# Side-chain swaps in a minibinder against a TipAS domain

The target was the TipAS antibiotic-recognition domain-containing protein from the Terrabacteria group.

Target sequence: MVQAQTAQRPVHPPHCEIGGRMGKKSAATKTRRLVEDNERSYGSEARARWGDDAVDASNRLLLGLSESEFERFQALGTQINTELEAAVQRGLDPVGETGKRICGLHREWLGYTWSFYTPEAHRGLAEMYVADERFTAYYDGAVTGCAALLHDAICAWAK

Starting sequence of the 64-residue minibinder: MDEKYFEYSFFQIKNLFKSDDEELRNFAAQLLIQLIFAAKYYGVSEELIEEMYELLEEFIKKRQ

Co-folded model of the target and the binder:
């Protein structure tokens, strides 16, 4: 699935000022190094065991985001949770503008890794958020009802 | 998308969770959530999916 969704970006990471001294590494850089070290240490074994296609597609999943895309992906995950919590606490209607916004943020978040997006698949994921207590617990951490609100927003707006 | 992609991706996500960097563990958790759904969407074995869920539960408990 993710194999075909390689977001190939010829983007050089900017030489950003890194906290404290030069050489502090971003999470995106650390992720790249971990994957590269694993490929160096275990790549031949991994390819023999899982096949080149699976290894290449998995590496694209972990490394396919530029530094800015990585930061946006992380920020989206946080923003979705924060907006859900606020919406539940304020009793906001998932079929209104707040739900439309949350659904759109969630769709963008999926777009960084999903190459198979359809509204049907999106609604299928929404069903899992309410059908499986472990998914529910992910969103209902601080405020109960976030998973249900997300589900309702996706069902209203993923068309 | 076959079982081997999900097996190797899960292996790599587990390696990210071993990091002492909280931002990497959060990235791993977000990937894991999306991987579990994709695994269910493509009909990957329930045994593998259950292992993925167990890792997600560990993350949620530590978050609290």
């Amino acid at each position: 699935m993710v194999q075909a969704q390689t977001a190939q970006r010829p983007v050089h990471p900017p030489h950003c000022e890194i906290g404290g001294r030069m050489g502090k590494k971003s999470a995106a850089t650390k992720t790249r190094r971990l994957v590269e070290d694993n490929e160096r240490s275990y790549g031949s074994e991994a390819r023999a065991r899982w096949g080149d296609d699976a290894v290449d597609a998995s590496n694209r999943l972990l490394l396919g985001l530029s530094e800015s895309e990585f930061e946006r992906f992380q920020a989206l995950g946080t923003q979705i949770n924060t907006e859900l919590e606020a919406a539940v606490q304020r009793g906001l209607d998932p079929v209104g503008e707040t739900g439309k916004r949350i659904c759109g943020l969630h769709r963008e978040w999926l777009g960084y890794t999903w190459s198979f997006y359809t509204p049907e698949a999106h609604r299928g994921l929404a069903e899992m958020y309410v059908a499986d207590e472990r998914f529910t617990a992910y969103y209902d951490g601080a405020v109960t009802g976030c998973a249900a609100l997300l589900h309702d927003a996706i069902c209203a707006w993923a068309k | 998308m076959d079982e081997k992609y999900f097996e190797y991706s899960f292996f790599q996500i587990k390696n990210l969770f071993k990091s002492d960097d909280e931002e990497l563990r959060n990235f791993a958790a977000q990937l894991l959530i999306q991987l579990i759904f994709a695994a269910k969407y493509y009909g990957v074995s329930e045994e593998l999916i259950e292992e993925m869920y167990e890792l997600l539960e560990e993350f949620i408990k530590k978050r609290q």

All complexes described here were computer models, and every binding outcome was predicted from them rather than measured.

## The aromatic patch at target W109 and the charged patch at target D132

The first mutant, Q30G, was predicted to be tolerated and ranked level with the starting design, which remained the running best. In the binder's second helix, Q30 had rested against target F73 and W109 and formed hydrogen bonds with Q74 and W109. Glycine only grazed target F73, W109 and Y138. Elsewhere, binder F27 replaced L16 and L31 against target L62. The glutamine's bonds apparently added little net benefit.

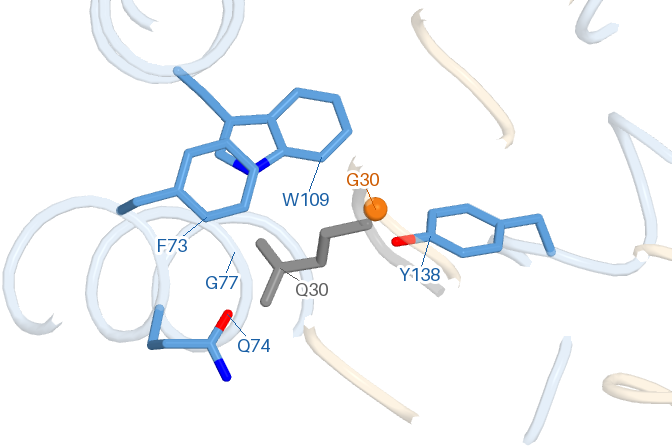
The Q30G swap near target F73, Q74, W109 and Y138, with the old side chain in gray, the new residue in orange and the target's residues in blue. Dashes in these pictures mark polar contacts in a single prediction; a bond that most other predictions lack is treated as absent in the text.

The double mutant E7R/Y53F also left the ranking essentially unchanged. In the first helix, arginine stayed against target W50 without the hydrogen bond that glutamate had made. In the third helix, removing the tyrosine hydroxyl ended contact with target D132, although the ring still lay against R134 and F135. Neither swap was kept.

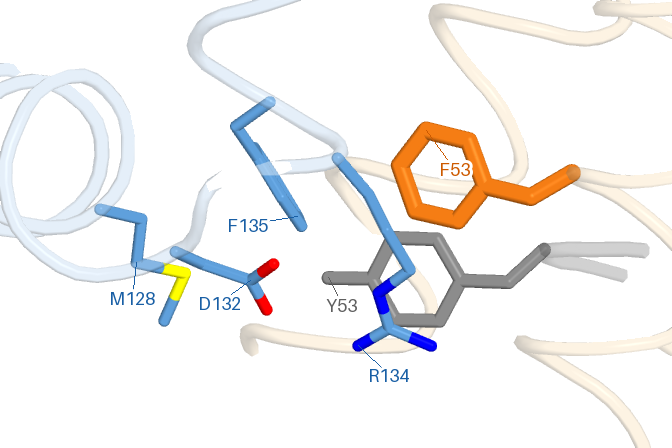
The Y53F swap beside target D132, R134 and F135.

Y53K was predicted to bind more tightly and became the running best. Lysine replaced the tyrosine's hydrogen bond to target D132 with a salt bridge and still lay along R134 and F135, despite the like charge of R134. Binder I33, Q34 and I36 gained contacts with target Y129, W114 and M128 respectively, while binder L16 and L31 loosened from target L62. A flexible, non-aromatic side chain may have fitted this site better than a ring, with the salt bridge a possible contributor.

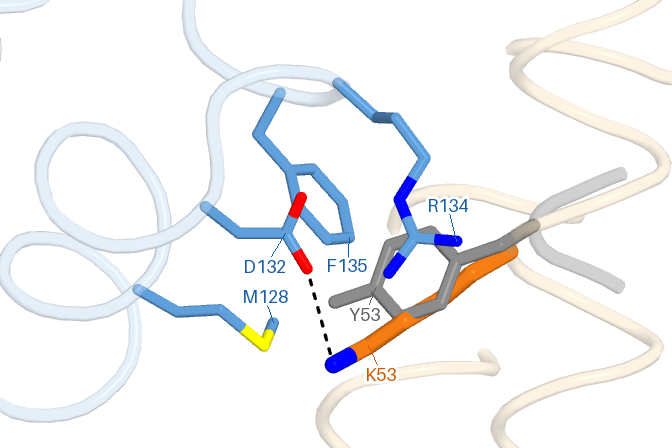
The Y53K swap with target M128, D132, R134 and F135.

## The binder's first helix and the start of its second

Made on the K53 background, F11Q/L24N ranked no better or worse. Binder F11 had only brushed target N38, whereas glutamine settled against W50. Early in the second helix, asparagine exchanged the leucine's nonpolar contacts with target A27 and K30 for a hydrogen bond to T31. Both polar replacements thus found partners, which may have offset the reduction in hydrophobic surface.

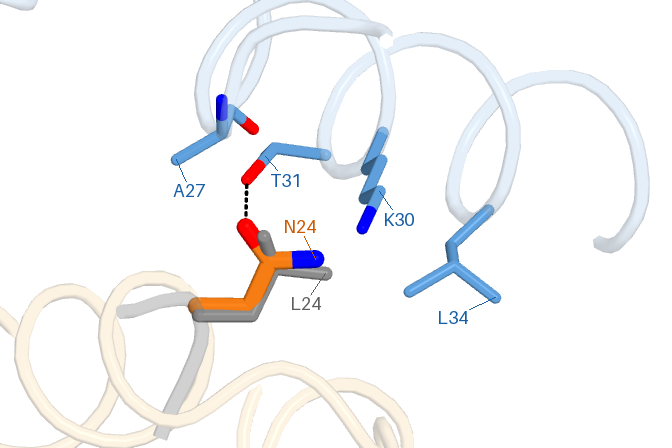
The L24N swap among target A27, K30, T31 and L34.

Q30S was predicted to be neutral and was not retained. Serine remained against the rings of target F73 and W109 but lacked the glutamine's hydrogen bonds to Q74 and W109. As with glycine, those bonds seemed dispensable, perhaps because water could satisfy the same groups.

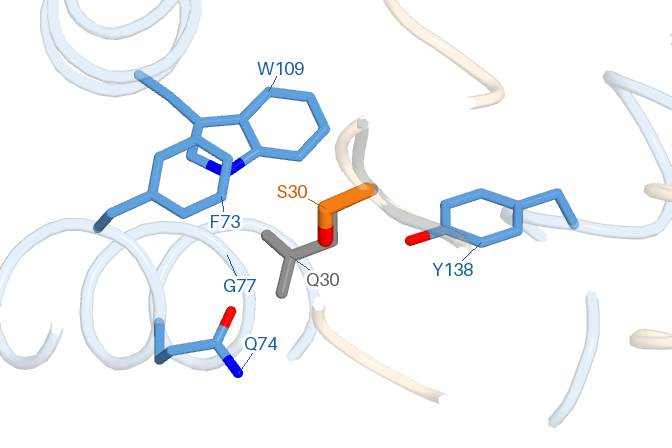
The Q30S swap facing target F73, Q74 and W109.

N15K brought neither a predicted gain nor a loss. The first-helix asparagine had scarcely reached target N38, and the longer lysine formed a hydrogen bond with it. Holding a flexible, well-hydrated side chain in place has a cost, which could have cancelled the value of the new bond.

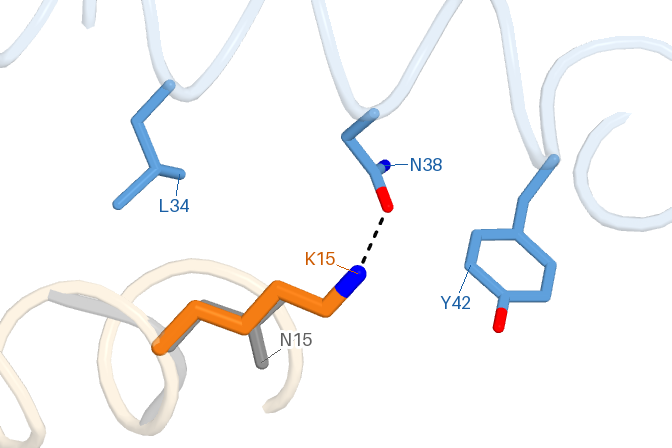
The N15K swap near target L34, N38 and Y42.

S9T was predicted to be advantageous and joined K53 in the running best. Serine and threonine at this first-helix position both hydrogen-bonded to target S58, and the only change elsewhere was the loss of the backbone hydrogen bond between binder Q34 and target W114. The contacts therefore did not explain the gain. One possibility was that threonine's extra methyl group restricted the hydroxyl to a useful orientation.

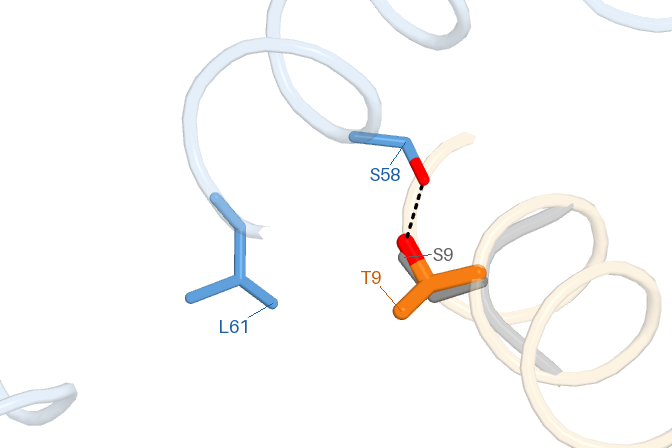
The S9T swap beside target S58 and L61.

N26T ranked alongside the new running best and was not adopted. Both asparagine and threonine at this second-helix position made only glancing contact with target Q74, consistent with a peripheral role. Binder Q30 lost its hydrogen bond to target Q74, and binder I36 drew away from target M128, without an evident penalty.

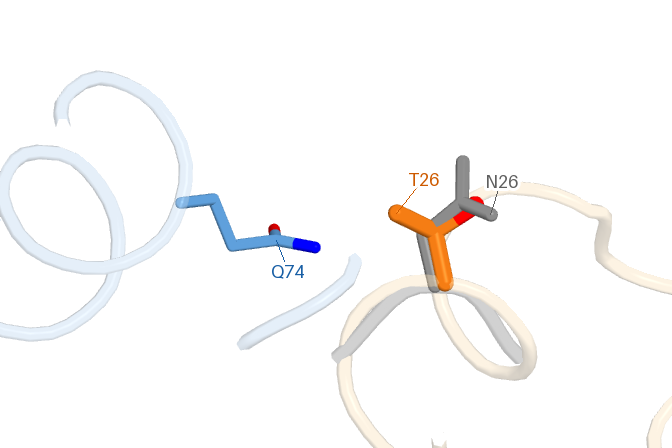
The N26T swap next to target Q74.

The pair Y8M/Q30N was predicted to be tolerated. Methionine occupied the tyrosine's place among target A46, W50, V55 and S58 but did not reproduce its hydrogen bond to N38. The shorter amide at binder position 30 still touched target F73 and W109 and bonded to Q74, though no longer to W109. Filling the largely nonpolar site around position 8 may have mattered more than supplying a hydroxyl.

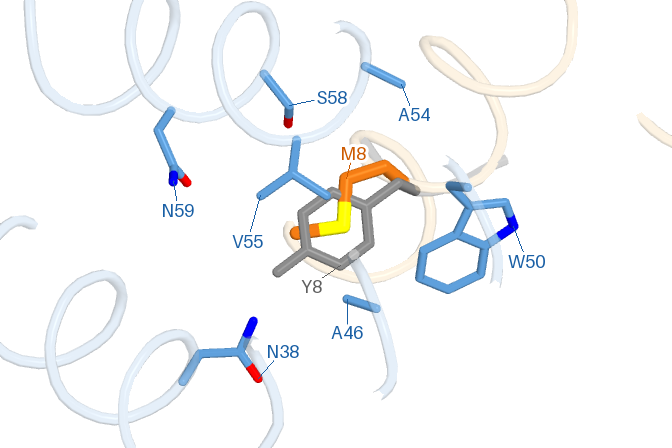
The Y8M swap among target N38, A46, W50, V55 and S58.

Q12N/F27D made no appreciable difference to predicted binding. Shortening binder Q12 moved its hydrogen bonding from target S58 and N59 to N38 while preserving contact with L62. Binder F27 had lain against target T31, F70, F73 and Q74; aspartate retained F70 and Q74 and hydrogen-bonded to the latter. Placing a charge beside aromatic rings is often costly, so the new polar contacts, including one from binder N15 to target N38, may have compensated.

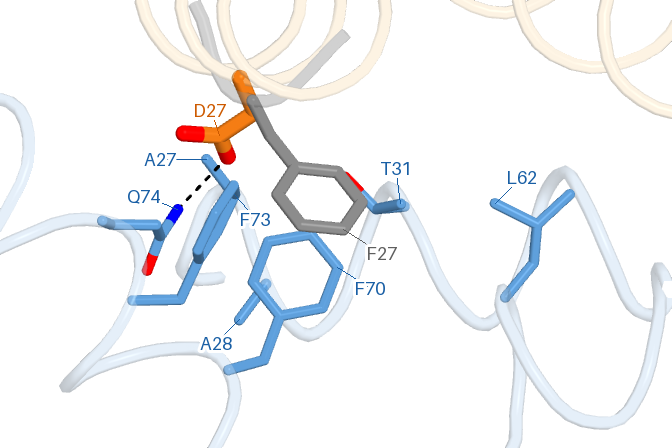
The F27D swap with target T31, F70, F73 and Q74.

## The outer contacts and the binder's third helix

Y42N/I60V held the same rank as the running best. At the end of the binder's second helix, asparagine gave up the tyrosine's contact with target F116 and found no lasting partner, and binder A38 also left that ring. In the third helix, valine preserved the isoleucine's contacts with target A137 and Y138, while binder F59 moved against Y138. The loss at one site and the addition at the other may have balanced.

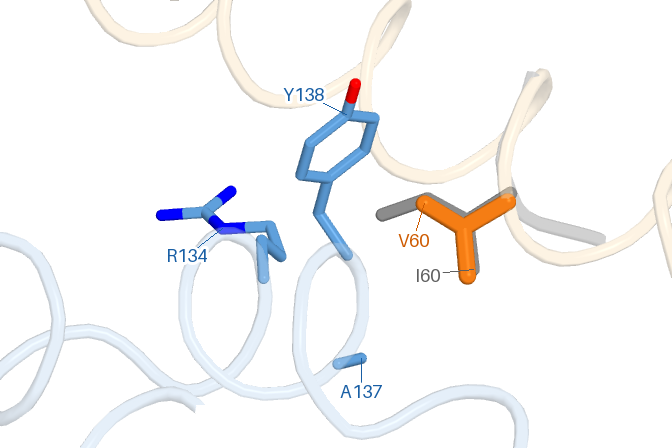
The I60V swap near target R134, A137 and Y138.

Y5F was predicted to leave binding much as it was. The first-helix tyrosine had covered target A54, A57 and S58, and phenylalanine kept A57 and S58. The hydroxyl had formed no hydrogen bond with the target, so the ring probably supplied most of what this position contributed.

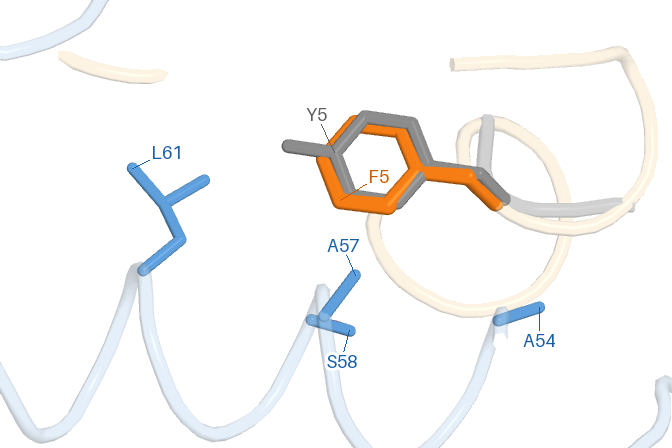
The Y5F swap alongside target A54, A57 and S58.

K53L was predicted to be tolerated, and lysine stayed in the running best. Leucine touched the same target residues, D132, R134 and F135, but had neither the attraction to D132 nor the like charge beside R134. The salt bridge was evidently not essential. The two electrostatic effects may have roughly cancelled, or the earlier gain may have come mainly from replacing the aromatic ring with an aliphatic chain.

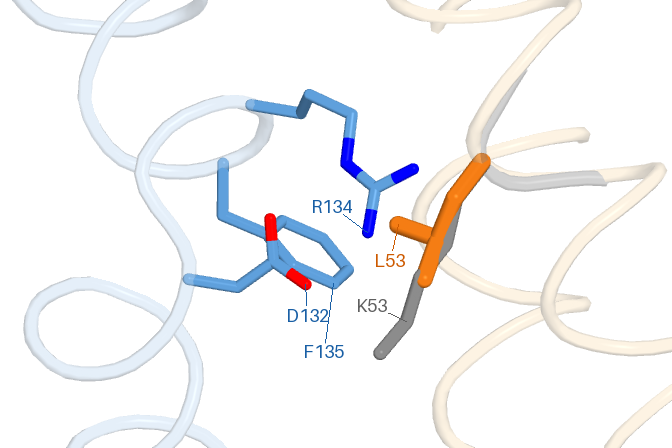
The K53L swap beside target D132, R134 and F135.

With F59D, the ranking again barely moved. The third-helix phenylalanine had only skimmed target Y138, and aspartate had no persistent contact with the target. Nearby, binder R63 lost its hydrogen bonds to the backbone of target A137 and Y138, suggesting that these bonds at the binder's C-terminal end contributed little.

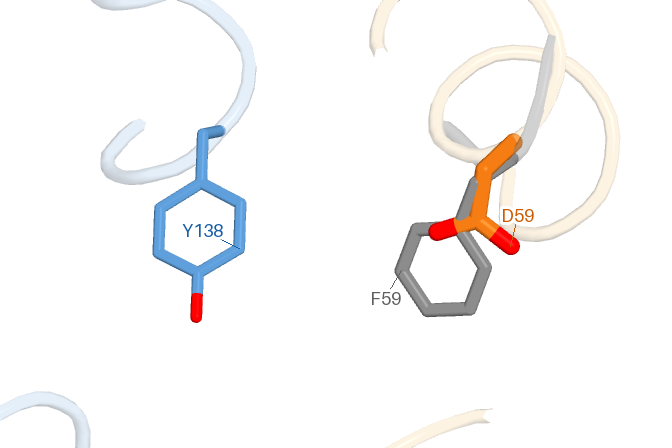
The F59D swap next to target Y138.

L16S/E50D produced a large predicted loss and was discarded. In the first helix, L16 had lightly touched target T31, L34 and L62, whereas serine only approached L34. In the third, E50 had formed a salt bridge with target R134, which aspartate, a methylene shorter, did not maintain. Binder L24 also lost target A27 and K30, and binder Q12 replaced Y8 in bonding to target N38. Reduced hydrophobic cover, the broken salt bridge or both could have been responsible, since neither swap was examined alone.

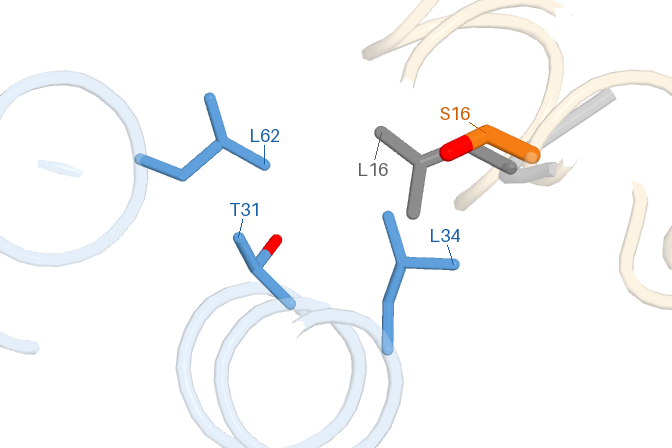
The L16S swap among target T31, L34 and L62.

## The length of the binder's second helix and its N-terminal neighbours

The charge reversal K40E was predicted to be neutral. Late in the second helix, lysine had leaned against target M128, which glutamate barely reached, and binder I36 lost its contact with the same methionine. Lysine had made no salt bridge to the target, which may explain why the sign of the charge mattered so little.

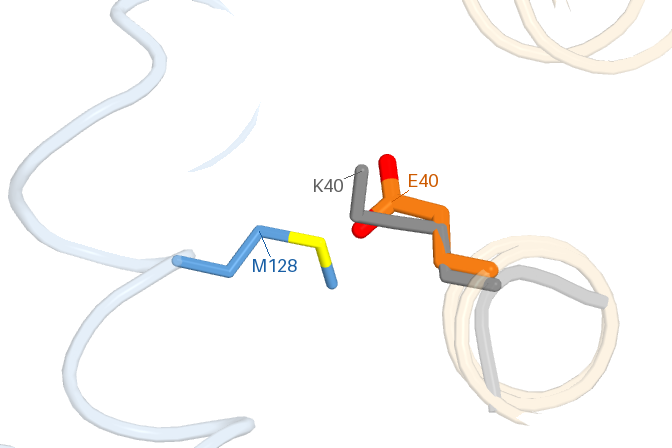
The K40E swap beside target M128.

F11Y/K40F ranked on a par with the running best and was not carried forward. Tyrosine turned the phenylalanine's faint contact with target N38 into a hydrogen bond and also met target Y42. Phenylalanine at binder position 40 rested on target M128, as lysine had. However, binder I36 lost target M128 and binder K53 lost target F135, so the interface appeared to have been rearranged with little net effect.

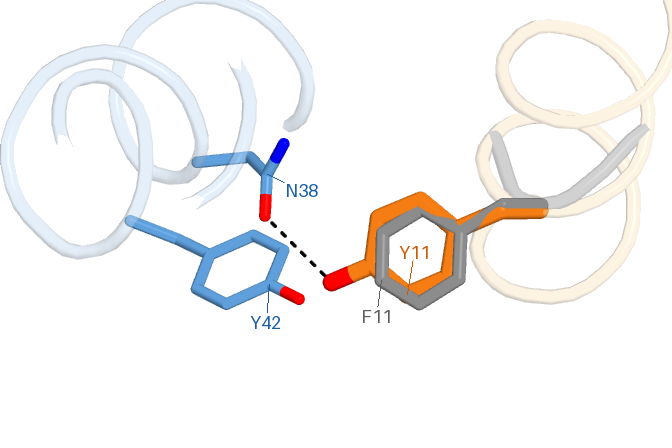
The F11Y swap with target N38 and Y42.

Q30G, now made in the presence of T9 and K53, was once more predicted to be tolerated without improving the rank. Glycine again gave up the hydrogen bonds to target Q74 and W109 and kept only slight contact with F73, W109 and Y138. Binder Q34 regained its backbone hydrogen bond with target W114, while binder I36 left target M128. The indifference of position 30 thus held in both backgrounds.

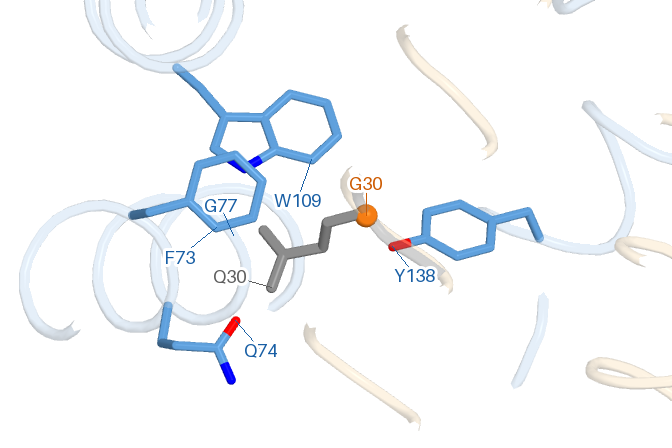
The Q30G swap near target F73, Q74, G77, W109 and Y138.

M1P/L24V gave a predicted gain, and both swaps entered the running best. Neither methionine nor proline at the binder's N terminus made sustained contact with the target. Valine at position 24 kept the leucine's contact with target A27 but not that with K30. These contacts did not account for the improvement. A compact side chain may have sat more comfortably near A27, or proline may have influenced the start of the first helix, but the two effects could not be separated.

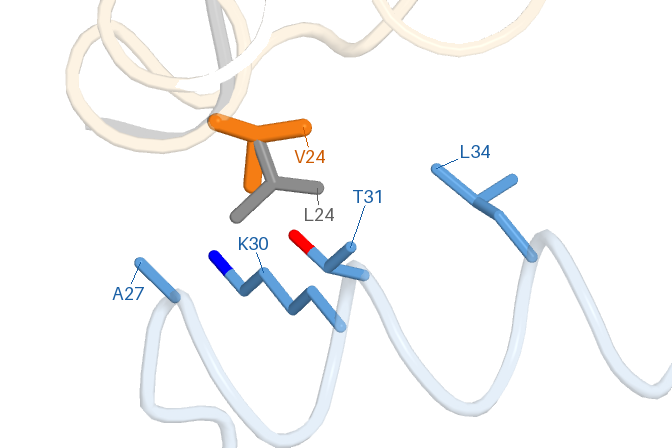
The L24V swap among target A27, K30, T31 and L34.

## The interface as a whole

The best design overall was M1P/S9T/L24V/Y53K. It ranked far better than the starting design, and its interface was predicted with confidence.

Final sequence: PDEKYFEYTFFQIKNLFKSDDEEVRNFAAQLLIQLIFAAKYYGVSEELIEEMKELLEEFIKKRQ

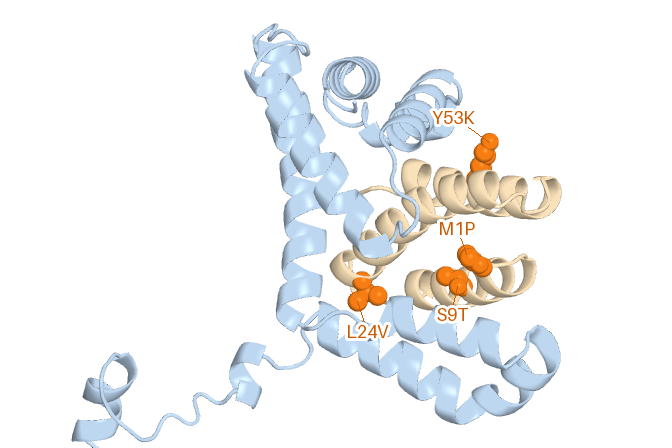
The whole final complex, with the target in pale blue, the binder in pale orange and the side chains that differ from the start as orange spheres.

The predictions favored a binder whose second helix laid nonpolar side chains along the target's aromatic surface. Binder F27 and L31 met target F73, binder I33 and I36 met target F135, and binder F37 sat among target W114, F116, L125 and M128. Within this stretch, the amide of binder Q34 bonded to target T113 and the backbone of W109. Of these positions only 27 was varied, and it accepted aspartate in a double mutant, so the importance of the others was inferred from contacts alone.

On the first helix, the models favored a sizeable hydrophobic residue at position 8, tyrosine or methionine, against target W50 and V55, and threonine over serine at position 9 beside target S58. On the third, they preferred lysine to tyrosine at position 53 near target D132 and R134, with leucine performing about as well as lysine. Valine at binder position 24 was favored in combination with proline at position 1.

Binder positions 30 and 40 accepted varied side chains, and extra hydrogen bonds to target N38 brought no predicted advantage. The one change the predictions clearly disfavored was shortening positions 16 and 50 together. They therefore supported keeping both a leucine-sized hydrophobic side chain near target T31 and L34 and an acidic side chain long enough to reach target R134.